# Tuning a nanobody against a bacterial DUF4265 domain-containing protein

The nanobody covers a largely helical surface of its target, a bacterial DUF4265 domain-containing protein, where exposed aromatic side chains lie among acidic residues and a few lysines. All complexes described here are modeled, and the binding outcomes are predictions drawn from them, not measurements.

Target sequence: MIKYQDLELAFDFVSFGGYSENEAYFSKKTGKFYYISDNIDAEEESIPDDLFESDEYIQVPDKQELDLGKQLVIDFTSEHLADELENVYQVFRKKGAYSRFKELLANRGLVEKWHQYEEINQKKALSAWAKEHDIDLNEK

Starting nanobody: QVQLQESGGGLVQAGGSLRLSCVASGRLSGKRLDVWFRQAPGKERKFVAAIKSDSTSSAESVKGRFTISRDNAKNTVHLQMNSLKPEDTAVYYCHSGERLTNSDYWGKGTQVTVSS

Backbone model:
Amino acid sequence: MIKYQDLELAFDFVSFGGYSENEAYFSKKTGKFYYISDNIDAEEESIPDDLFESDEYIQVPDKQELDLGKQLVIDFTSEHLADELENVYQVFRKKGAYSRFKELLANRGLVEKWHQYEEINQKKALSAWAKEHDIDLNEK
Amino acid sequence: QVQLQESGGGLVQAGGSLRLSCVASGRLSGKRLDVWFRQAPGKERKFVAAIKSDSTSSAESVKGRFTISRDNAKNTVHLQMNSLKPEDTAVYYCHSGERLTNSDYWGKGTQVTVSS
Repeated sequence: MIKYQDLELAFDFVSFGGYSENEAYFSKKTGKFYYISDNIDAEEESIPDDLFESDEYIQVPDKQELDLGKQLVIDFTSEHLADELENVYQVFRKKGAYSRFKELLANRGLVEKWHQYEEINQKKALSAWAKEHDIDLNEK
Repeated sequence: QVQLQESGGGLVQAGGSLRLSCVASGRLSGKRLDVWFRQAPGKERKFVAAIKSDSTSSAESVKGRFTISRDNAKNTVHLQMNSLKPEDTAVYYCHSGERLTNSDYWGKGTQVTVSS
């Protein structure tokens, strides 16, 4: 059994914006997480020799694999900002989309609601992922 | 715009201790991920330790020796480094990430040199 907060930390690490070389692996046997950035160098990190070969290790998914990026924004907009849905689609055709979305939320007083929505859906997605891989997750 | 500034690096003998600090010059979300990375000469930048809320993690090579902590009131992240070894010699960088905006901020780094 692992704490949700430990899985969330790994998820955030692998989901970092602008840097795609962060990875994390979970051992079903020991319950340990292994965090990896850039190239893997077993001599430097005491990384298990069989990290990529054993069924023991499960790679932690990033936000794109769990549809917690643009799709989540569209879902929220449909539910709470339906009159802005076309605008939000246009915002995501250009760079800086998330910053502009945050500005829209602030103008409409929805920043905290969005954070709660994001947190709830992240927990659902990570819990479902854990169940799919037979990982015993403590959600408290 | 947020700027991160590291301090606390320096020259220390093996077995010694250092405490690194990373101070943010602007408001950061309490839900952000803070990470320390290090980069030895000629090597890639490598994960050292991370903190979000009450959860922490560290690289196996530093586990039990390094402790990451955060003081939200002071917008400061710390890395307590004990039992230092020559292989800990590197430039240490702090990083803060905010997932909603896909934003990340990096410090300029602080040199840690551990002599044998």

Numbering runs sequentially along each chain rather than by an antibody scheme, and residues belong to the binder unless marked as the target's. At the start, Leu33 in CDR1 rests on target Asp12, Phe13 and Phe16, while Lys52 in CDR2 and Arg99 in CDR3 both pair with target Asp12.

Step 1. The first variant has alanine in place of Ser55 in CDR2 and glutamate in place of Asp104 in CDR3. Predicted affinity increases, and this design becomes the current lead. Ala55 gives up hydrogen bonds to target Gln5 and Asp6 but still lies against target Gln5 and Leu9, while Glu104 only grazes the surface. A methyl group may suit the neighboring leucine, although either change could be responsible.

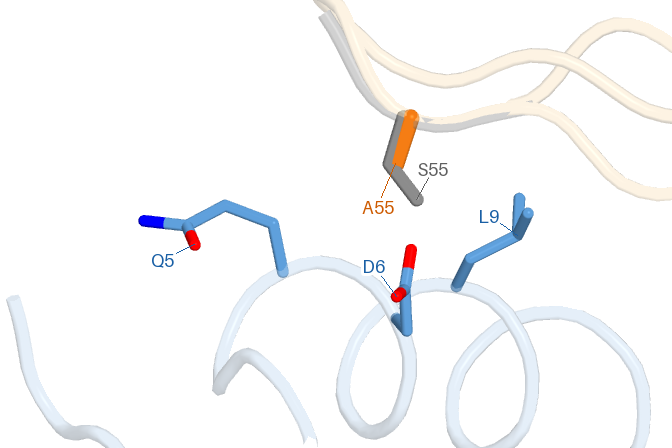
Alanine in place of Ser55 near target Gln5, Asp6 and Leu9, with the old side chain gray, the new one orange and target residues blue. Here and below, any dashes link polar atoms that lie close in one sampled model; a bond that most other predictions lack is treated as absent in the text.

Step 2. With asparagine in place of both Lys31 and Val35, lysine in place of Leu100 and histidine in place of Asn102, predicted affinity decreases sharply. CDR1 loses its salt bridge to target Glu119 and the valine's packing against target Phe13. Lys100 keeps contact with target His115 but not Glu118, whereas His102 preserves the asparagine's contacts. Lost charge pairing and packing probably both contribute.

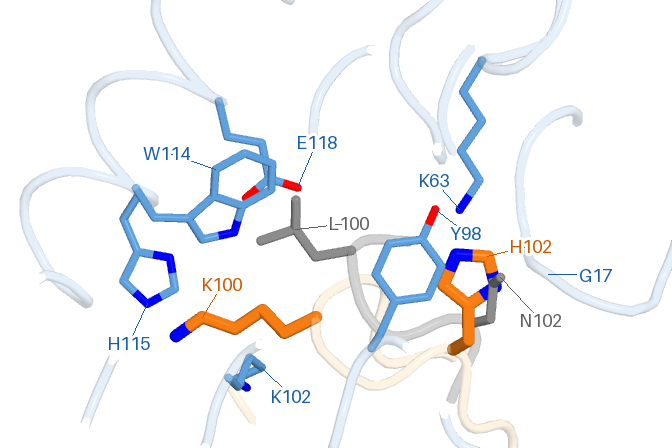
Lysine in place of Leu100 and histidine in place of Asn102, near target Lys63, Tyr98, His115 and Glu118.

Step 3. Next come arginine in place of both Lys31 and Leu100, lysine in place of Glu98 and tyrosine in place of Arg99. The decrease in predicted affinity is large, and no reliable complex emerges. Tyrosine cannot reproduce the salt bridges from Arg99 to target Asp12 and Glu118, which is one possible cause.

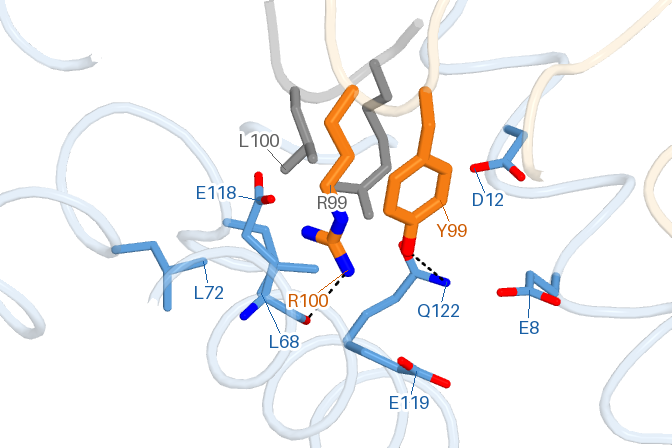
Tyrosine in place of Arg99 and arginine in place of Leu100, near target Asp12, Glu118 and Gln122.

Step 4. Alanine in place of Ser57 and tyrosine in place of Leu100 leave predicted affinity about the same. Ala57 still meets target Tyr35, and Tyr100 covers target His115 and Glu118 as leucine does, suggesting room for another bulky, uncharged side chain. Neither change is kept.

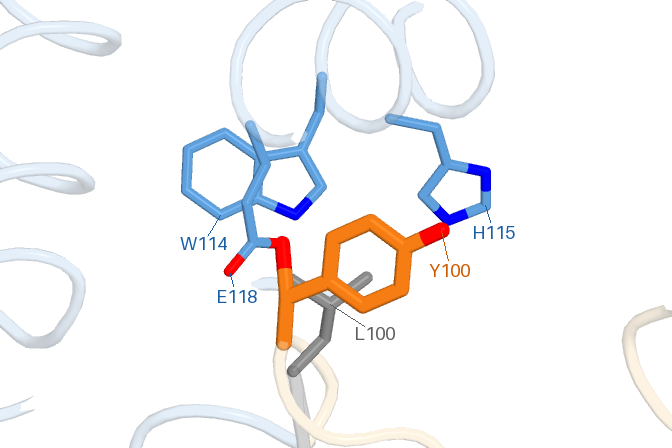
Tyrosine in place of Leu100, beside target Trp114, His115 and Glu118.

Step 5. CDR2 receives threonine in place of Ala55 and serine in place of Thr56. Predicted affinity holds roughly steady, and the current lead stays. Thr55 adds a contact with target Asp6 to no evident benefit, and position 56 only brushes target Leu9 with either side chain.

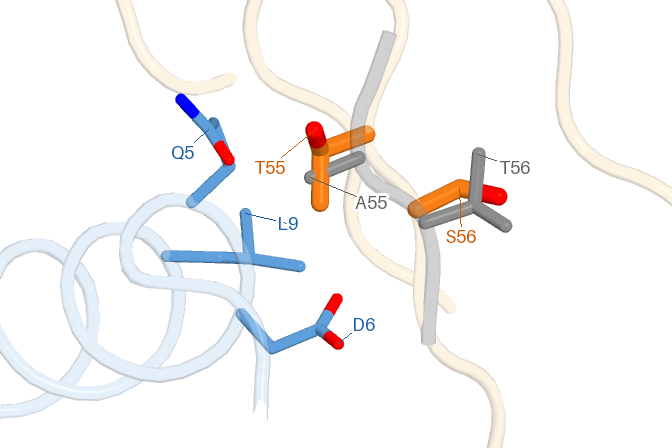
Threonine in place of Ala55 and serine in place of Thr56, near target Gln5, Asp6 and Leu9.

Step 6. This variant carries histidine in place of Leu33, isoleucine in place of Gly97 and phenylalanine in place of both Ser57 and Asn102. Predicted affinity decreases greatly. The nanobody shifts, and the enlarged side chains at 57, 97 and 102 add packing against target Ile40 or Phe16. His33, however, loses target Phe13 and Phe16, so a polar ring may be a poor substitute for leucine on this aromatic patch.

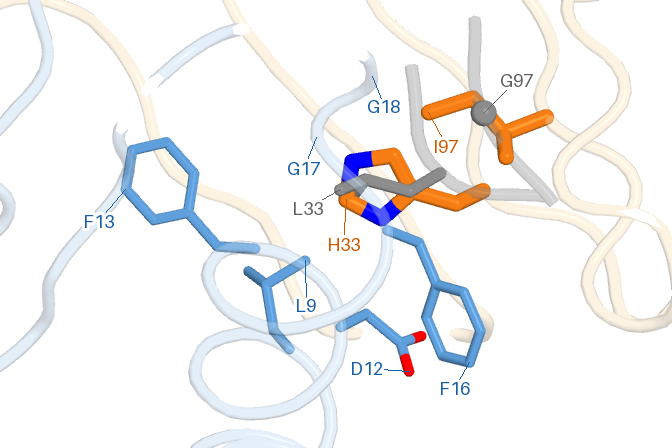
Histidine in place of Leu33 and isoleucine in place of Gly97, near target Asp12, Phe13 and Phe16.

Step 7. Alanine in place of Ser57 returns, now with glutamate in place of Ser103. Predicted affinity is essentially unchanged, and the pair is not retained. Ala57 again preserves the contact with target Tyr35, and Glu103 scarcely reaches target Ser99, consistent with a position at the edge of the interface.

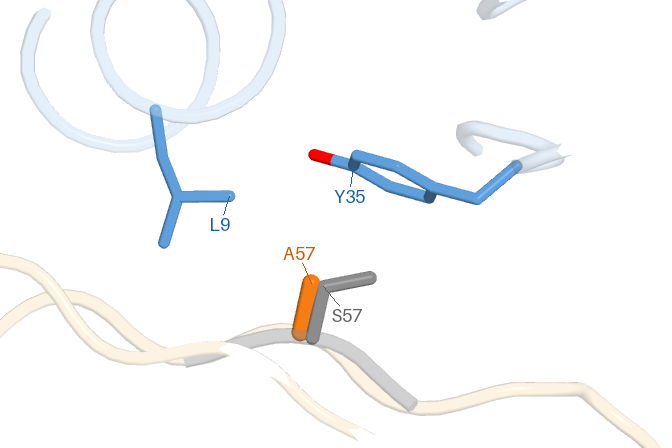
Alanine in place of Ser57, beside target Leu9 and Tyr35.

Step 8. The changes are glutamate in place of Thr56, asparagine in place of Ser57, glycine in place of Glu98 and isoleucine in place of Thr101. Together they decrease predicted affinity. Asn57 gains a hydrogen bond to the backbone of target Phe33, and the other three positions remain peripheral. The cost may be indirect, since Leu33 and Val35 both lose their packing against target Phe13.

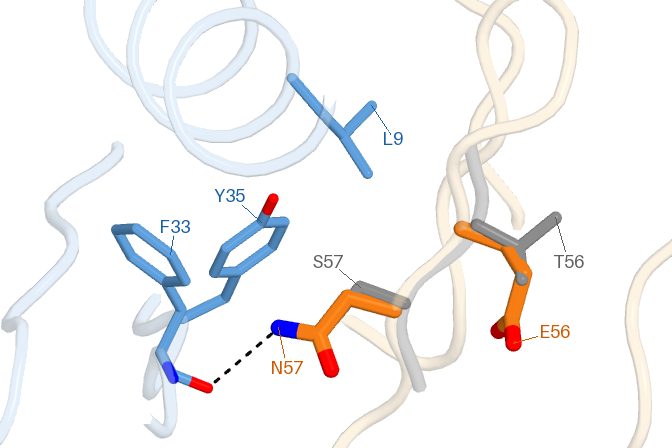
Asparagine in place of Ser57 and glutamate in place of Thr56, near target Leu9, Phe33 and Tyr35.

Step 9. With leucine in place of Ala55, aspartate in place of Ser57, alanine in place of Gly97 and histidine in place of Arg99, predicted affinity decreases. Asp57 gains a hydrogen bond to target Tyr35 and Ala97 settles on target Phe16, but Leu55 loses target Leu9. The mostly neutral His99 keeps the hydrogen bond to target Gln122 while forfeiting arginine's salt bridges, which may outweigh the gains.

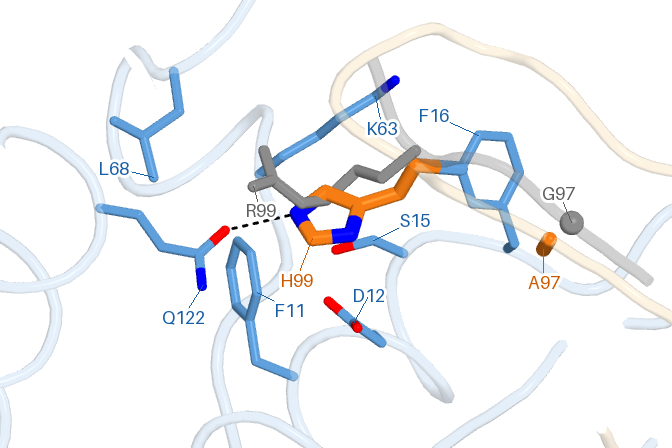
Histidine in place of Arg99 and alanine in place of Gly97, near target Asp12, Phe16 and Gln122.

Step 10. Isoleucine in place of Val35 and valine in place of Ser57 accompany tryptophan in place of Gly97 and asparagine in place of Arg99. Predicted affinity stays about level, so the current lead stands. In a shifted pose, Asn99 hydrogen-bonds to target Lys63, Ile35 and Trp97 meet target Phe16, and Val57 reaches target Leu9. The new nonpolar packing plausibly compensates for arginine's missing salt bridges.

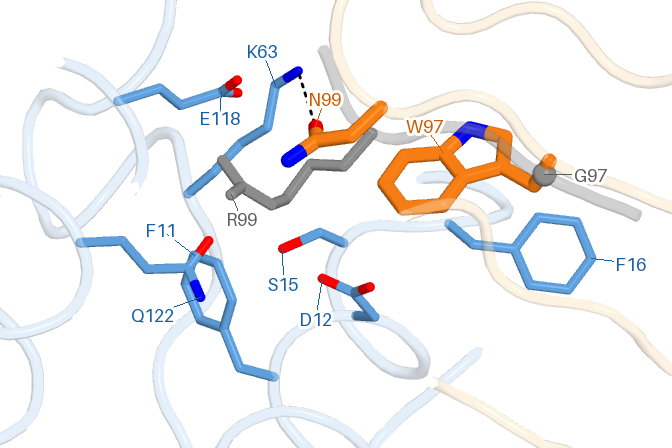
Asparagine in place of Arg99 and tryptophan in place of Gly97, near target Asp12, Phe16 and Lys63.

Step 11. Here the design has arginine in place of Leu33, histidine in place of Arg99 and phenylalanine in place of both Ile51 and Glu104. Predicted affinity decreases steeply, and the binding orientation is too uncertain to assign contacts. Putting a charge where leucine covers target Phe13 and Phe16 may be costly, as may removing Arg99.

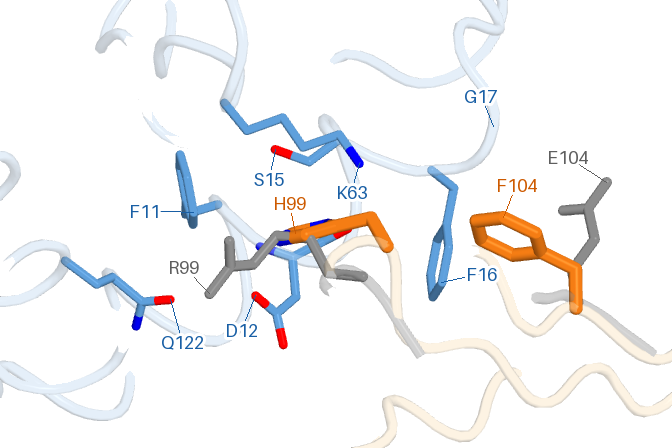
Histidine in place of Arg99 and phenylalanine in place of Glu104, overlaid on the earlier design's pose near target Asp12, Phe16 and Gln122.

Step 12. Leucine in place of Ser57, lysine in place of Glu98, glycine in place of Thr101 and arginine in place of Glu104 bring a large decrease in predicted affinity. No dependable pose is found. The three CDR3 residues touch the target only lightly in the current lead, so their contacts do not explain the result, though two charge reversals might disturb the loop.

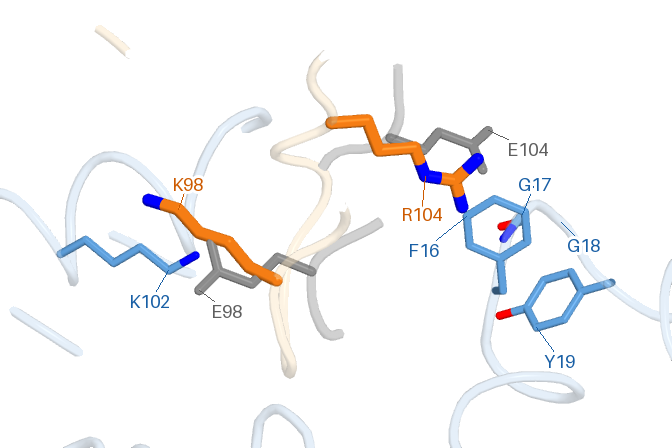
Arginine in place of Glu104 and lysine in place of Glu98, near target Phe16, Tyr19 and Lys102.

Step 13. This variant has leucine in place of both Lys52 and Ser57, alanine in place of Gly97 and lysine in place of Arg99. Predicted affinity increases, and all four changes enter the current lead. Leu52 gives up salt bridges to target Glu8 and Asp12, but both leucines now reach target Leu9, and Ala97 rests on target Phe16. Lys99 keeps the salt bridge to target Asp12, though not to Glu118. As the pose shifts, Lys31 pairs with target Glu8 and Ser29 hydrogen-bonds to target His115. Better nonpolar coverage may explain the gain, but no single change can be credited.

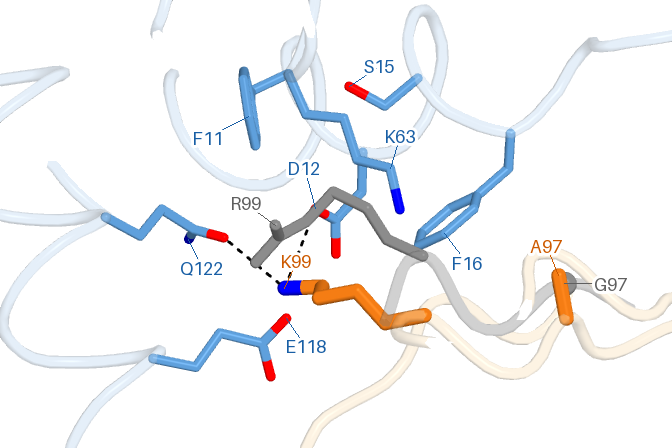
Lysine in place of Arg99 and alanine in place of Gly97, near target Asp12, Phe16 and Glu118.

Step 14. With glycine in place of Ser29, glutamate in place of Leu33, phenylalanine in place of Leu52 and proline in place of Leu57, predicted affinity decreases sharply. The nanobody cannot be placed with confidence. Glycine lacks the hydroxyl of Ser29, which contacts target His115, glutamate would bring a like charge toward target Asp12, and proline could distort CDR2.

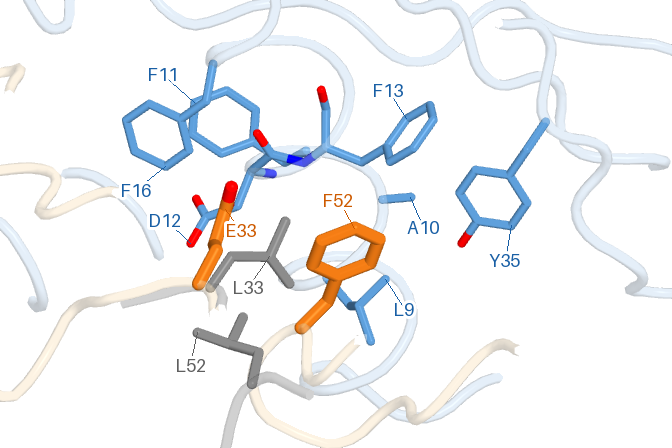
Phenylalanine in place of Leu52 and glutamate in place of Leu33, overlaid on the earlier design's pose near target Leu9, Asp12 and Phe13.

Step 15. Glycine in place of Lys31 is combined with aspartate in place of Glu98 and arginine in place of both Lys99 and Leu100. A large decrease in predicted affinity follows. Gly31 loses the salt bridges to target Glu8 and Glu119, and the shorter Asp98 no longer holds target Lys102. Both arginines find acidic partners, but Arg100 leaves target Phe101 and Trp114. The new charge pairs apparently cannot repay these losses.

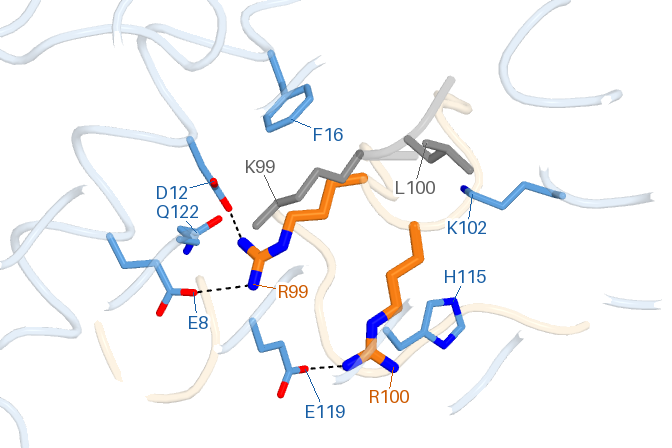
Arginine in place of both Lys99 and Leu100, near target Glu8, Asp12, His115 and Glu119.

Step 16. The changes are valine in place of Ala50, glutamine in place of Lys99, glycine in place of Leu100 and glutamate in place of Asn102. Predicted affinity decreases greatly. Val50 gains packing against target Leu9, and Glu102 bonds to the backbone of target Tyr98. However, Gln99 cannot form the salt bridge to target Asp12, and Gly100 has no side chain to cover target Phe101 and Trp114, losses that probably dominate.

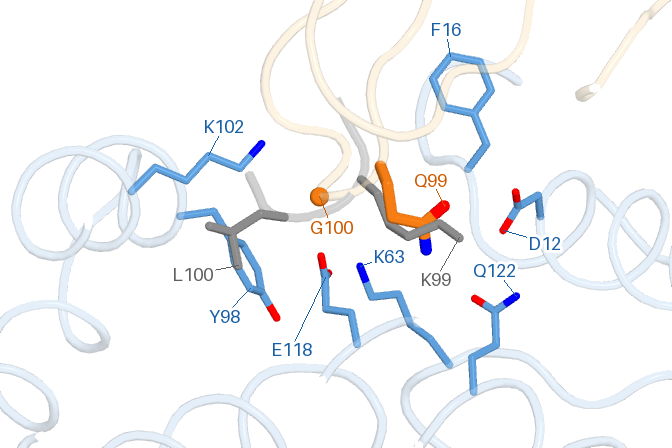
Glutamine in place of Lys99 and glycine in place of Leu100, near target Asp12, Tyr98 and Lys102.

The best design overall comes from step 13 and carries Leu52, Ala55, Leu57, Ala97, Lys99 and Glu104. Its predicted affinity is far above that of the starting nanobody, and its interface is modeled with confidence.

Final sequence: QVQLQESGGGLVQAGGSLRLSCVASGRLSGKRLDVWFRQAPGKERKFVAAILSDATLSAESVKGRFTISRDNAKNTVHLQMNSLKPEDTAVYYCHSAEKLTNSEYWGKGTQVTVSS

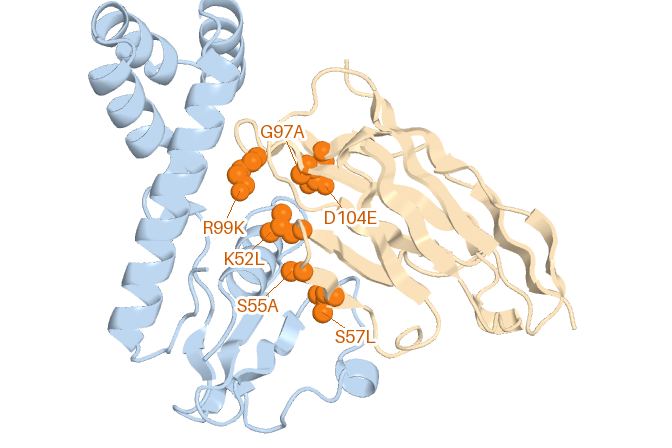
The whole final complex, with the target pale blue, the binder pale orange and side chains that differ from the start as orange spheres.

The predictions favor nonpolar coverage supported by well-placed charges. Leu52, Ala55 and Leu57 gather around target Leu9, Leu33 covers target Phe13, Ala97 meets target Phe16, and Leu100 lies against target Phe101 and Trp114. Around them, Lys31 pairs with target Glu8 and Glu119, Lys99 with target Asp12, and Glu98 with target Lys102, while framework residues including Phe47 hold target Asn39.

The predictions disfavor variants with a polar or charged residue at 33, a positive charge or glycine at 100, or a replacement for Lys31 or Glu98. Losing the positive charge at 99 is tolerated only in a shifted pose with added packing. Because every step combines changes, these preferences are inferences from groups of substitutions.